The target is a TonB C-terminal domain-containing protein from Thermosulfuriphilus ammonigenes. Its binding site combines an exposed β-strand, the loops at either end of it and the neighbouring helices. The binder is a 77-residue miniprotein with four strands and a helix, and its first strand pairs with the exposed strand of the target.

Target sequence: MVDNAQEEAILARRLSQLREKIREREESAHLSAALSRVAKAAAEGDREGLFNRYLSRVTGLIEANLIIPEVIKDPSRLSATVIVVIDARGRLKKFRFEKKSGNRLFDEAVRRAVYLAAPFPPPPARLSPPLEIGVVVRPLRLLREEP

Starting binder: MRLLWEREAWARTSDGDRYYRQIRVYREDDGRTLIVVLTRRRRDGDDDDDREVTDVVRVRARSRREEELFLAFVMGR

Modelled complex:
């Protein structure tokens, strides 16, 4: 209950901030409506919805700390899968690779991103922490030229 | 359609529930339409196919700036 309200408040805050940017620059109303549809589709009031919002926060924090070394050529094809165990207080209790990318420098960047993202927000109690979470980590950018 | 971005993750709770999420963002061949596909699954044993839900959101961006704002929101920025 409390944790669900906290996650809903975070999403609402992000939506409000984005809407202000749109208004300040005279962006179209149809974009605002589309953003609301995405937010509604991603947000549920049940346990599954709490998980979806929490998982998005965890993955977003890891991605925000991912720094791809410039020496890596064509990083857009790389991905690694990590497993993290997060306790009731948001502490990272365990980290491992489930699948490495094949590029040692990328894997090191992923490991660093996970440790920098910790401690994570406490998971909602209704999700019965500790949580074992698998994340597929990819370079944080659009795949603009991928066929 | 071309895939622009995806995010994939799952979790197992201490009481045995398992959750899966995937988000994919595509651009259609017209160069302006974005399609967001959100797939969710919950597994509590052998029934994961019965619990799969997919939501599709279609957005026609009227400018590059609108596209950038939409993508930033979807990616959690």
């Amino acid at each position: 209950m409390v944790d669900n309200a906290q996650e809903e408040a975070i999403l609402a805050r992000r939506l409000s901030q984005l809407r202000e940017k749109i208004r300040e620059r005279e962006e179209s109303a149809h974009l605002s409506a589309a953003l609301s549809r995405v937010a509604k589709a991603a947000a549920e009031g049940d346990r599954e919805g709490l998980f979806n919002r929490y998982l998005s926060r965890v993955t977003g924090l890891i991605e925000a700390n991912l720094i791809i070394p410039e020496v890596i050529k064509d990083p857009s094809r790389l991905s690694a899968t990590v497993i993290v165990v997060i306790d009731a207080r948001g502490r990272l209790k365990k980290f491992r690779f489930e699948k490495k990318s094949g590029n040692r420098l990328f894997d090191e960047a992923v490991r660093r991103a996970v440790y920098l993202a910790a401690p994570f927000p406490p998971p909602p109690a209704r999700l019965s922490p500790p949580l074992e979470i698998g994340v597929v980590v990819r370079p944080l950018r659009l795949l603009r030229e991928e066929p | 359609m071309r895939l622009l971005w995806e995010r994939e993750a799952w979790a197992r709770t201490s009481d045995g529930d398992r959750y899966y999420r995937q988000i994919r963002v595509y651009r259609e061949d017209d160069g302006r339409t974005l399609i967001v596909v959100l797939t969710r699954r919950r597994r509590d044993g052998d029934d994961d196919d019965d619990r799969e839900v997919t939501d599709v959101v279609r957005v026609r961006a009227r400018s590059r700036r609108e596209e950038e704002l939409f993508l930033a929101f979807v990616m959690g920025r």

Nothing here is measured in a laboratory: structures and outcomes alike come from computational prediction. Each round mutates the template, the best design so far, and is compared with it. Residues belong to the binder unless assigned to the target.

## Round 1: Ala9→Val

Ala9→Val leaves predicted binding essentially unchanged. On the first strand, alanine rests against the target's Leu55 and Val135. Valine keeps Leu55 but exchanges Val135 for the target's Thr59, so the extra bulk appears to move the packing without improving it. Alanine stays.

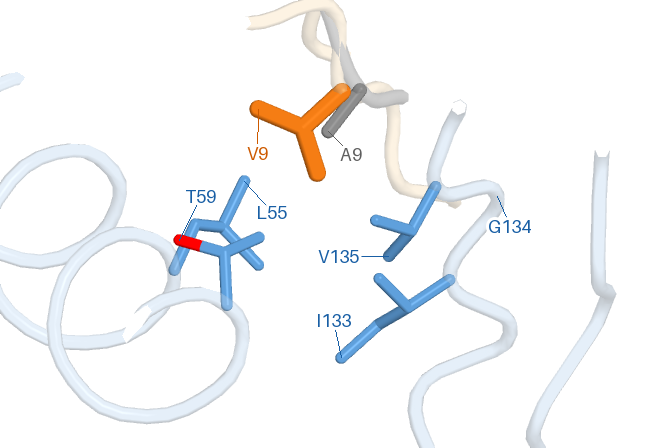
Ala9→Val beside target Leu55, Thr59 and Val135, with the old side chain gray, the new one orange and target residues blue. The close-ups each come from a single predicted structure, whose polar contacts are dashed; some don't hold up in repeat predictions, and the text doesn't count them.

## Round 2: Arg64→Tyr

With Arg64→Tyr, the design ranks about the same. Neither side chain at this helix position makes lasting contact with the target, which probably explains why an aromatic ring can replace a charge to so little effect. The template stands.

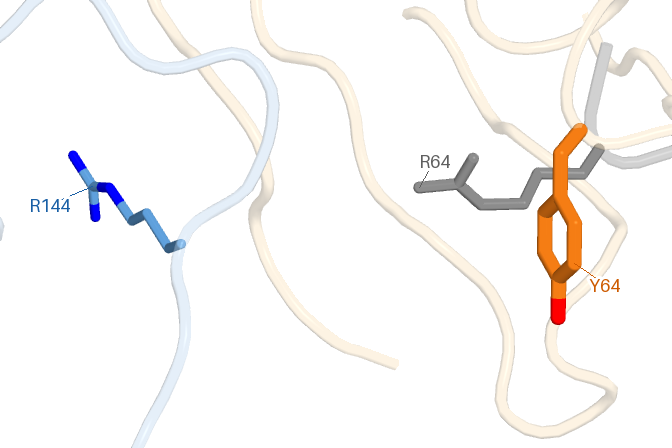
Arg64→Tyr, shown with target Arg144.

## Round 3: Arg41→Tyr

Arg41→Tyr makes no appreciable difference to the modelled interaction. This third-strand position has no stable target partner before or after. A few contacts appear elsewhere, including Trp5 against the target's Leu142, but bring no advantage, and the mutation is dropped.

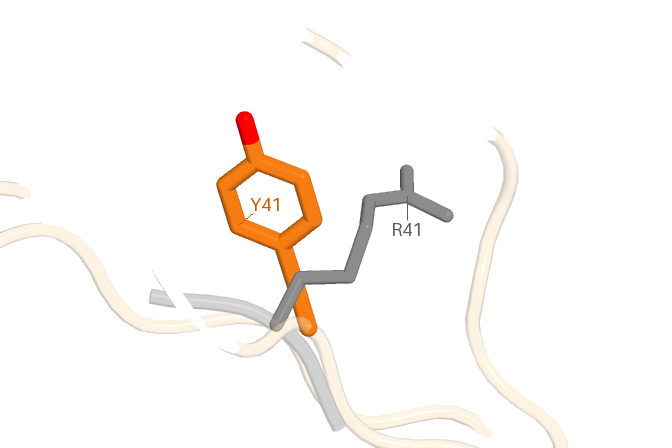
Arg41→Tyr, with no target residue near enough to draw.

## Round 4: Thr13→Asn/Ser14→Arg/Phe73→His

Thr13→Asn/Ser14→Arg/Phe73→His is predicted to boost binding. At the end of the first strand, Thr13 lies against the target's Leu127 and Leu131. Asparagine gives up Leu131, reaches the target's Ser128 and hydrogen-bonds to the Leu127 backbone. In the following loop, Arg14 preserves serine's main-chain bonds to the target's Ser128 and Pro130 and adds packing on Ser128.

On the helix, His73 retains only the target's Leu35 from the broad hydrophobic patch that phenylalanine covers. A better fit to the target loop may outweigh that loss, but the contributions cannot be separated. All three mutations enter the template.

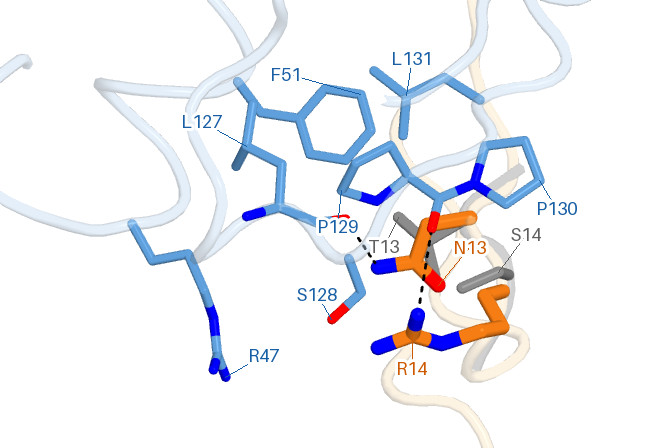
Thr13→Asn and Ser14→Arg beside target Leu127, Ser128, Pro129 and Pro130.

## Round 5: Leu3→Glu/Ser63→Ile/Leu69→Val

The design carrying Leu3→Glu/Ser63→Ile/Leu69→Val ranks worse. Glu3 loses leucine's faint contact with the target's Arg144, while Ile63, in a previously unengaged loop position, only grazes the target's Leu143. On the helix, Leu69 packs against the target's Leu31, which the shorter valine no longer reaches. Lost hydrophobic contact may contribute, though the binder also shifts as a whole. None is kept.

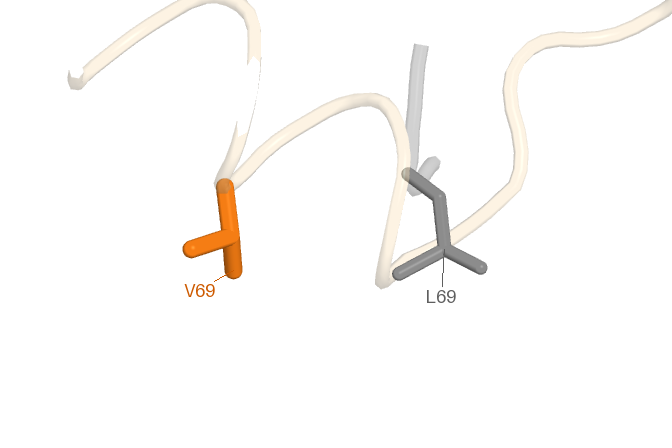
Leu69→Val, with the old binder superposed on the new pose and no target residue within drawing range.

## Round 6: Leu4→Phe/Asn13→Phe/Arg14→Ala

Under Leu4→Phe/Asn13→Phe/Arg14→Ala, the modelled interaction gets much weaker. Position 4 is marginally engaged either way. Phe13 packs against the target's Arg47, Phe51 and Leu127, but cannot make asparagine's side-chain hydrogen bond. Ala14 lacks the main-chain bonds to the target's Ser128 and Pro130, and Asp15 also loses its bond to Ser128. The loop's polar network seems to be worth more than the new aromatic packing. The template is retained.

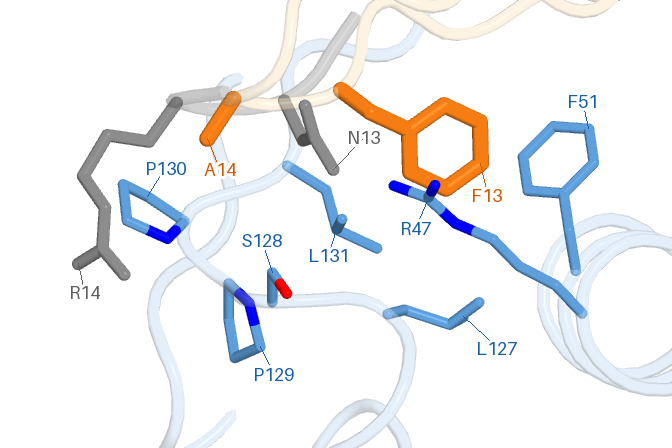
Asn13→Phe and Arg14→Ala near target Arg47, Phe51, Leu127 and Ser128.

## Round 7: Arg77→Gln

Arg77→Gln makes the modelled interaction stronger. The C-terminal residue keeps its backbone hydrogen bond to the target's Ser56 and now also packs against the target's Ala42, while the Gly76 backbone gains a bond to Ser56. A shorter, neutral side chain may let the terminus settle more closely. Gln77 is carried forward.

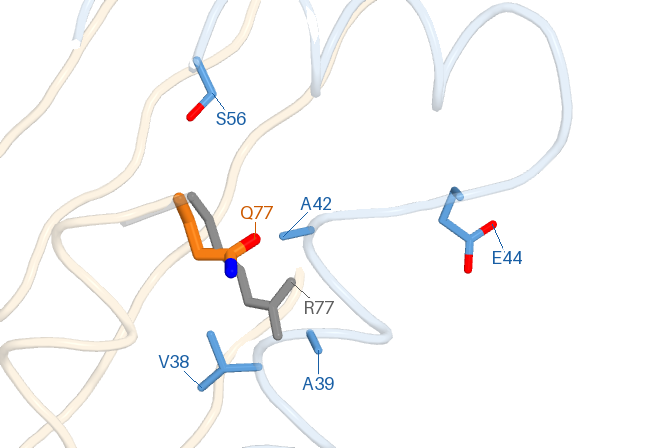
Arg77→Gln with target Ala42 and Ser56.

## Round 8: Leu38→Phe/Glu66→Arg/Gly76→Arg

Leu38→Phe/Glu66→Arg/Gly76→Arg ranks better. On the third strand, Phe38 packs on the target's Val38, whereas leucine touches the target's Ala41 and Ala42. On the helix, Glu66 lies against the target's Leu31; arginine instead forms a salt bridge with the target's Glu24. Arg76 preserves glycine's backbone bond to the target's Ser56.

Placing a positive charge by an acidic stretch of target helix is a plausible benefit, although it is not tested alone. The three mutations join the template.

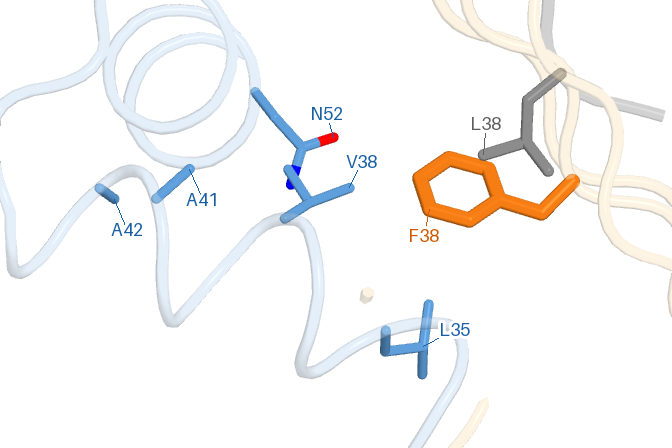
Leu38→Phe beside target Val38, Ala41 and Ala42.

## Round 9: Leu3→Ile/Asp17→Pro/Arg62→Gln

Leu3→Ile/Asp17→Pro/Arg62→Gln is predicted to diminish binding sharply. Ile3 loses leucine's packing on the target's Leu143, and Leu4 loses its main-chain bond to the same residue. Pro17 removes a salt bridge with the target's Arg47 and, lacking an amide hydrogen, may disturb the second strand. In a loop, Gln62 removes a like-charge encounter with the target's Arg23 and touches the target's Glu27, but any relief is apparently outweighed. The set is discarded.

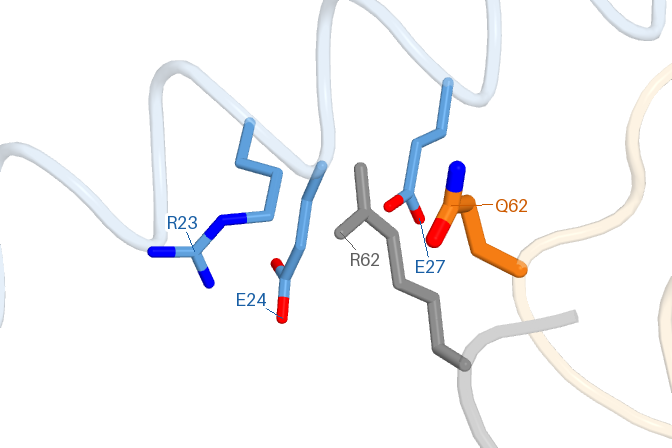
Arg62→Gln near target Arg23, Glu24 and Glu27.

## Round 10: Ala11→Trp

The modelled interaction gets weaker with Ala11→Trp. Alanine, on the paired strand, sits against the target's Phe51 and Leu55. Tryptophan extends to the target's Leu127, Leu131 and Ile133 and hydrogen-bonds to the Phe51 backbone. However, Asn13 loses its packing on the target's Phe51 and Leu127, and Arg14 its main-chain bond to the target's Ser128. The large ring seems to gain contacts by displacing its neighbours. Ala11 remains.

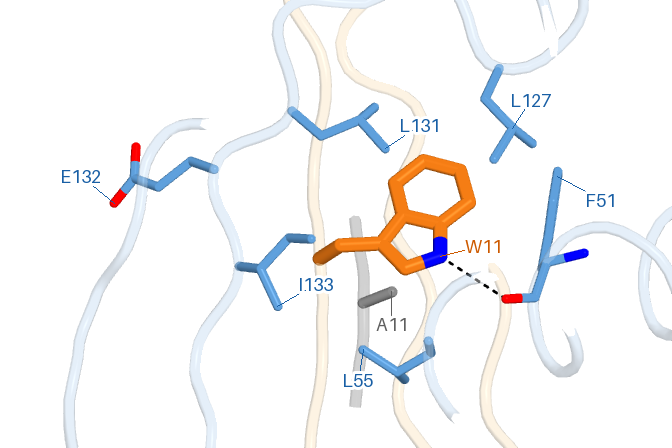
Ala11→Trp among target Phe51, Leu55, Leu127, Leu131 and Ile133.

## Round 11: Arg14→Ser/Asp55→Phe/Phe70→Leu

Arg14→Ser/Asp55→Phe/Phe70→Leu ranks worse than the template. Ser14 keeps the main-chain bond to the target's Ser128, replacing arginine's packing with another hydrogen bond. On the fourth strand, Phe55 trades a salt bridge with the target's Arg37 for packing on the target's Ala41. On the helix, Leu70 contacts the target's Leu35 where phenylalanine meets its Leu31. The lost charge pair is one possible cause, but Leu4 and Met75 also lose contacts. Nothing is adopted.

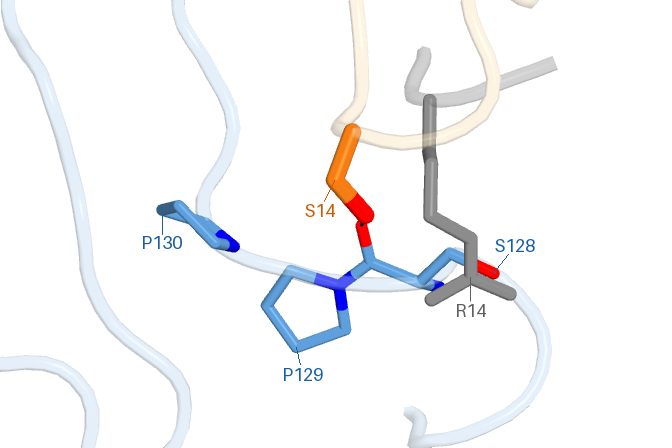
Arg14→Ser alongside target Ser128, Pro129 and Pro130.

## Round 12: Leu4→Phe/Asp55→Arg/Arg66→Phe

Predicted binding diminishes with Leu4→Phe/Asp55→Arg/Arg66→Phe. Phe4 loses leucine's main-chain bond to the target's Leu143 and its packing on the target's Glu145. Arg55 touches the target's Ala41 but cannot pair with its Arg37. Phe66 abandons the salt bridge to the target's Glu24 and lies against the target's Glu27, His30 and Leu31. Each mutation gives up a specific polar interaction, so any could be responsible. The template stands.

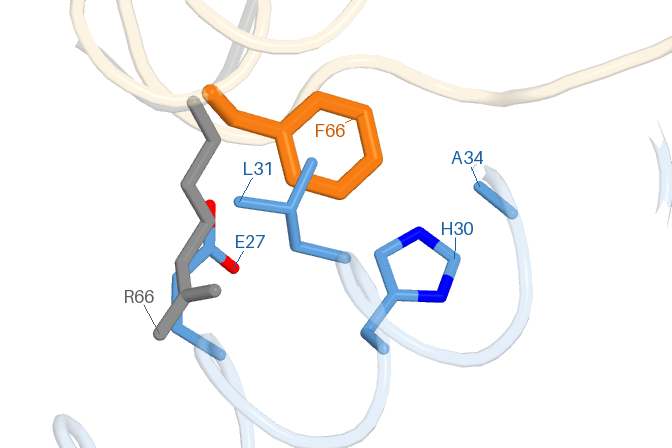
Arg66→Phe near target Glu27, His30 and Leu31, with the old binder superposed on the new pose.

## Round 13: Arg12→Leu

Arg12→Leu ranks far worse. Both residues make the same main-chain bond to the target's Glu132, so the local contacts do not explain the drop. Arginine may offer a longer-range attraction to that glutamate which leucine cannot. Farther along the strand, Leu3 and Leu4 also lose their hold on the target's Leu143. Arg12 is kept.

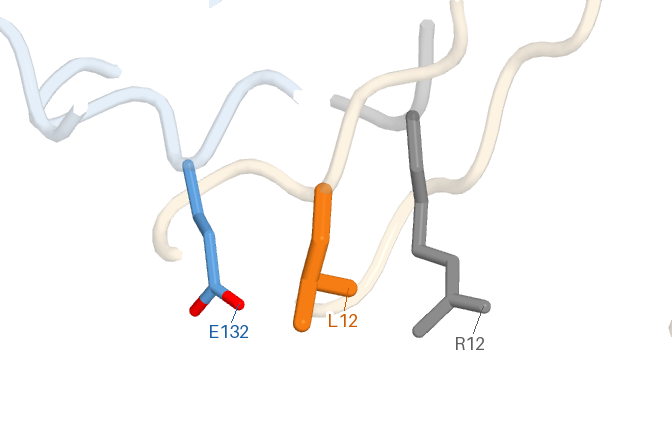
Arg12→Leu opposite target Glu132.

## Round 14: Arg14→Ser

On its own, Arg14→Ser leaves the modelled interaction about as strong as before. The main-chain bond to the target's Ser128 persists, and serine's extra hydrogen bond seems to compensate for arginine's packing. This suggests that the decline in round 11 depends on the mutations at positions 55 or 70. The template keeps arginine.

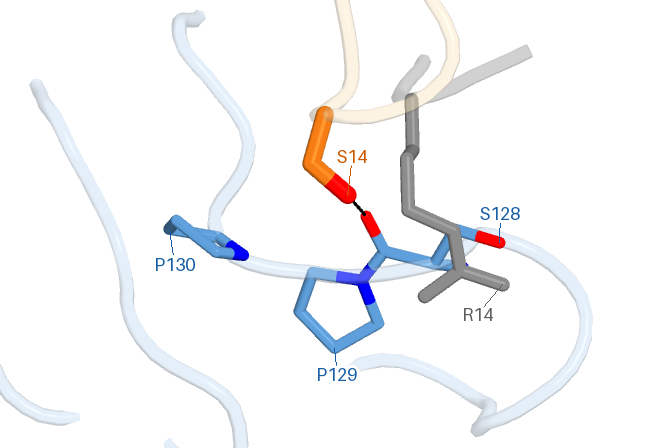
Arg14→Ser next to target Ser128, Pro129 and Pro130.

## Round 15: Glu6→Gln/Arg12→Lys/Phe38→Lys

Glu6→Gln/Arg12→Lys/Phe38→Lys ranks level with the template. On the first strand, Gln6 still packs on the target's Arg138 but loses the salt bridge. Lys38 replaces aromatic packing on the target's Val38 with a hydrogen bond to its backbone. Lys12 keeps the main-chain bond to the target's Glu132 and, unlike leucine, a positive charge. That fits a role for charge here, though the three effects could offset one another. None is carried forward.

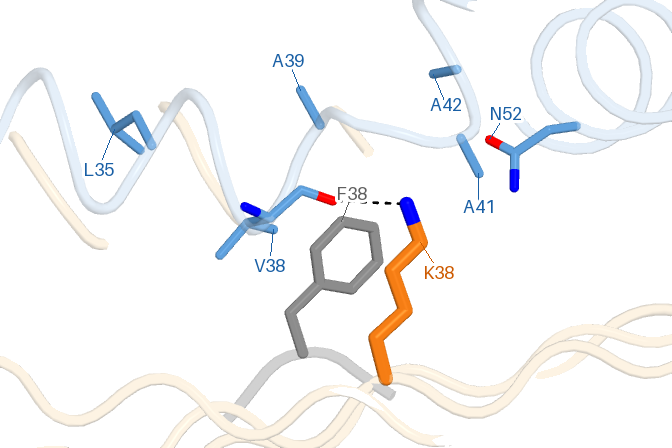
Phe38→Lys near target Leu35, Val38 and Ala42.

## Round 16: Arg27→His

Predicted binding holds steady with Arg27→His. On the second strand, arginine packs against the target's Glu145 and forms a salt bridge with it, whereas histidine only brushes the target's Arg144. This charge pair, near the target's C-terminus, apparently contributes little. Arg27 stays.

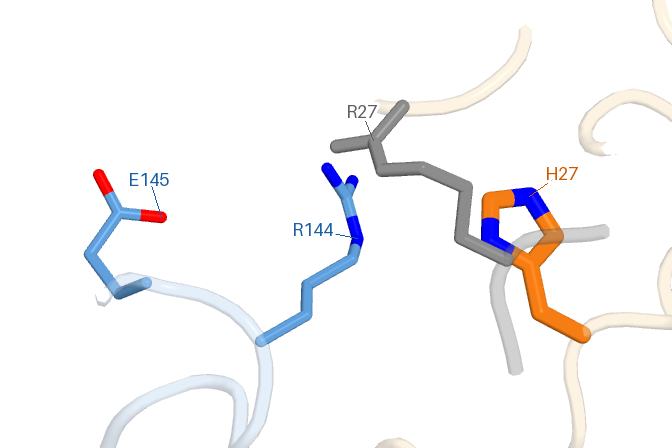
Arg27→His with target Arg144 and Glu145.

## Round 17: Leu4→Ile

Leu4→Ile has no clear effect on the ranking. Isoleucine preserves both the main-chain bond to the target's Leu143 and the packing on the target's Glu145, as suits a similarly sized residue that is well adapted to strands. Leucine remains in the template.

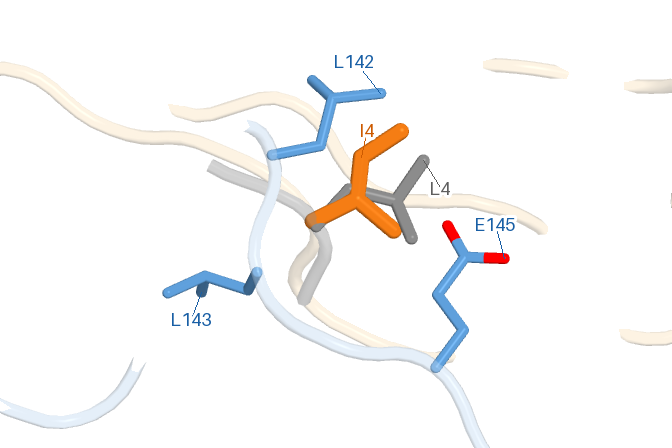
Leu4→Ile beside target Leu142, Leu143 and Glu145.

## Round 18: Ala11→Ile

Ala11→Ile is predicted to diminish binding. Isoleucine keeps the target's Phe51 and Leu55 and adds its Leu131 and Ile133, but Arg21 loses packing on the target's Asn52, and Met75 on the target's Arg141 and Leu142. As with tryptophan, more local contact accompanies losses elsewhere, suggesting that a small residue lets the binder sit better. The mutation is not kept.

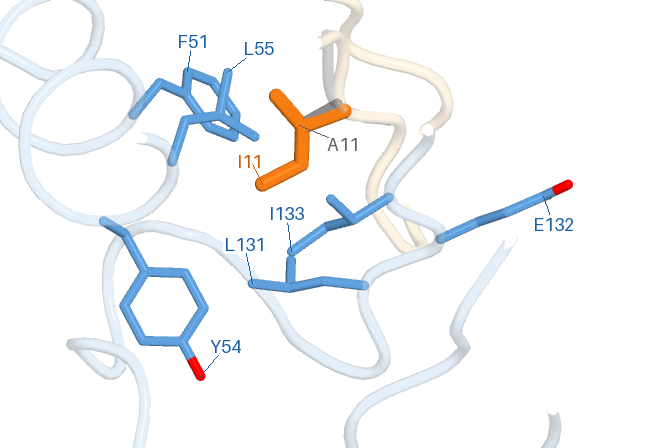
Ala11→Ile among target Phe51, Leu55, Leu131 and Ile133.

## What the target asks of a binder

The best design is the template from round 8, carrying Thr13→Asn/Ser14→Arg/Leu38→Phe/Glu66→Arg/Phe73→His/Gly76→Arg/Arg77→Gln. It ranks far better than the start, and its interface is predicted with confidence.

Final binder: MRLLWEREAWARNRDGDRYYRQIRVYREDDGRTLIVVFTRRRRDGDDDDDREVTDVVRVRARSRRREELFLAHVMRQ

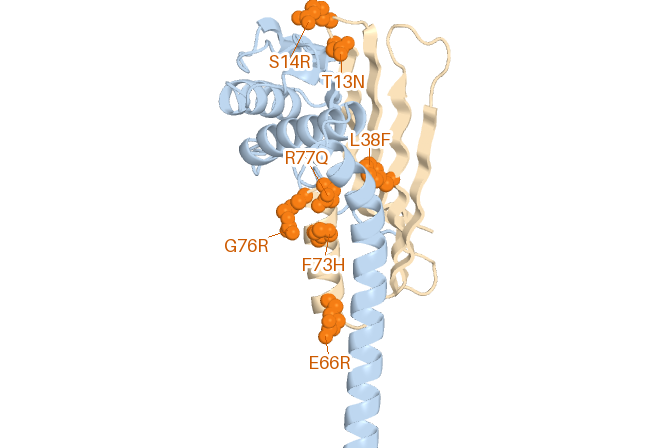
The final complex, with the target pale blue, the binder pale orange and the side chains that differ from the start as orange spheres.

The predictions favor an intact first strand, with the backbones of positions 8, 10 and 12 bonded to the target's Val136, Gly134 and Glu132, and Trp10 packed across that strand. Against the target's Phe51 and Leu55, they favor alanine at 11 and accept alanine or valine at 9. Position 12 appears to need a positive side chain.

At one end of the strand, the better designs engage the target's Leu127 and Ser128 through asparagine at 13 and arginine or serine at 14. At the other, leucine or isoleucine at 4 maintains the bond to the target's Leu143. Glutamine is preferred to arginine at 77.

Evidence from combined mutations more tentatively favors Asp17, Asp55 and Arg66, opposite the target's Arg47, Arg37 and Glu24. Positions 27, 41 and 64 tolerate the substitutions tried. The changes to avoid are bulk at 11, leucine at 12 and, less certainly, phenylalanine at 4 or 13 and proline at 17. In these models, added hydrophobic contact seldom pays when it costs an existing hydrogen bond or charge pair.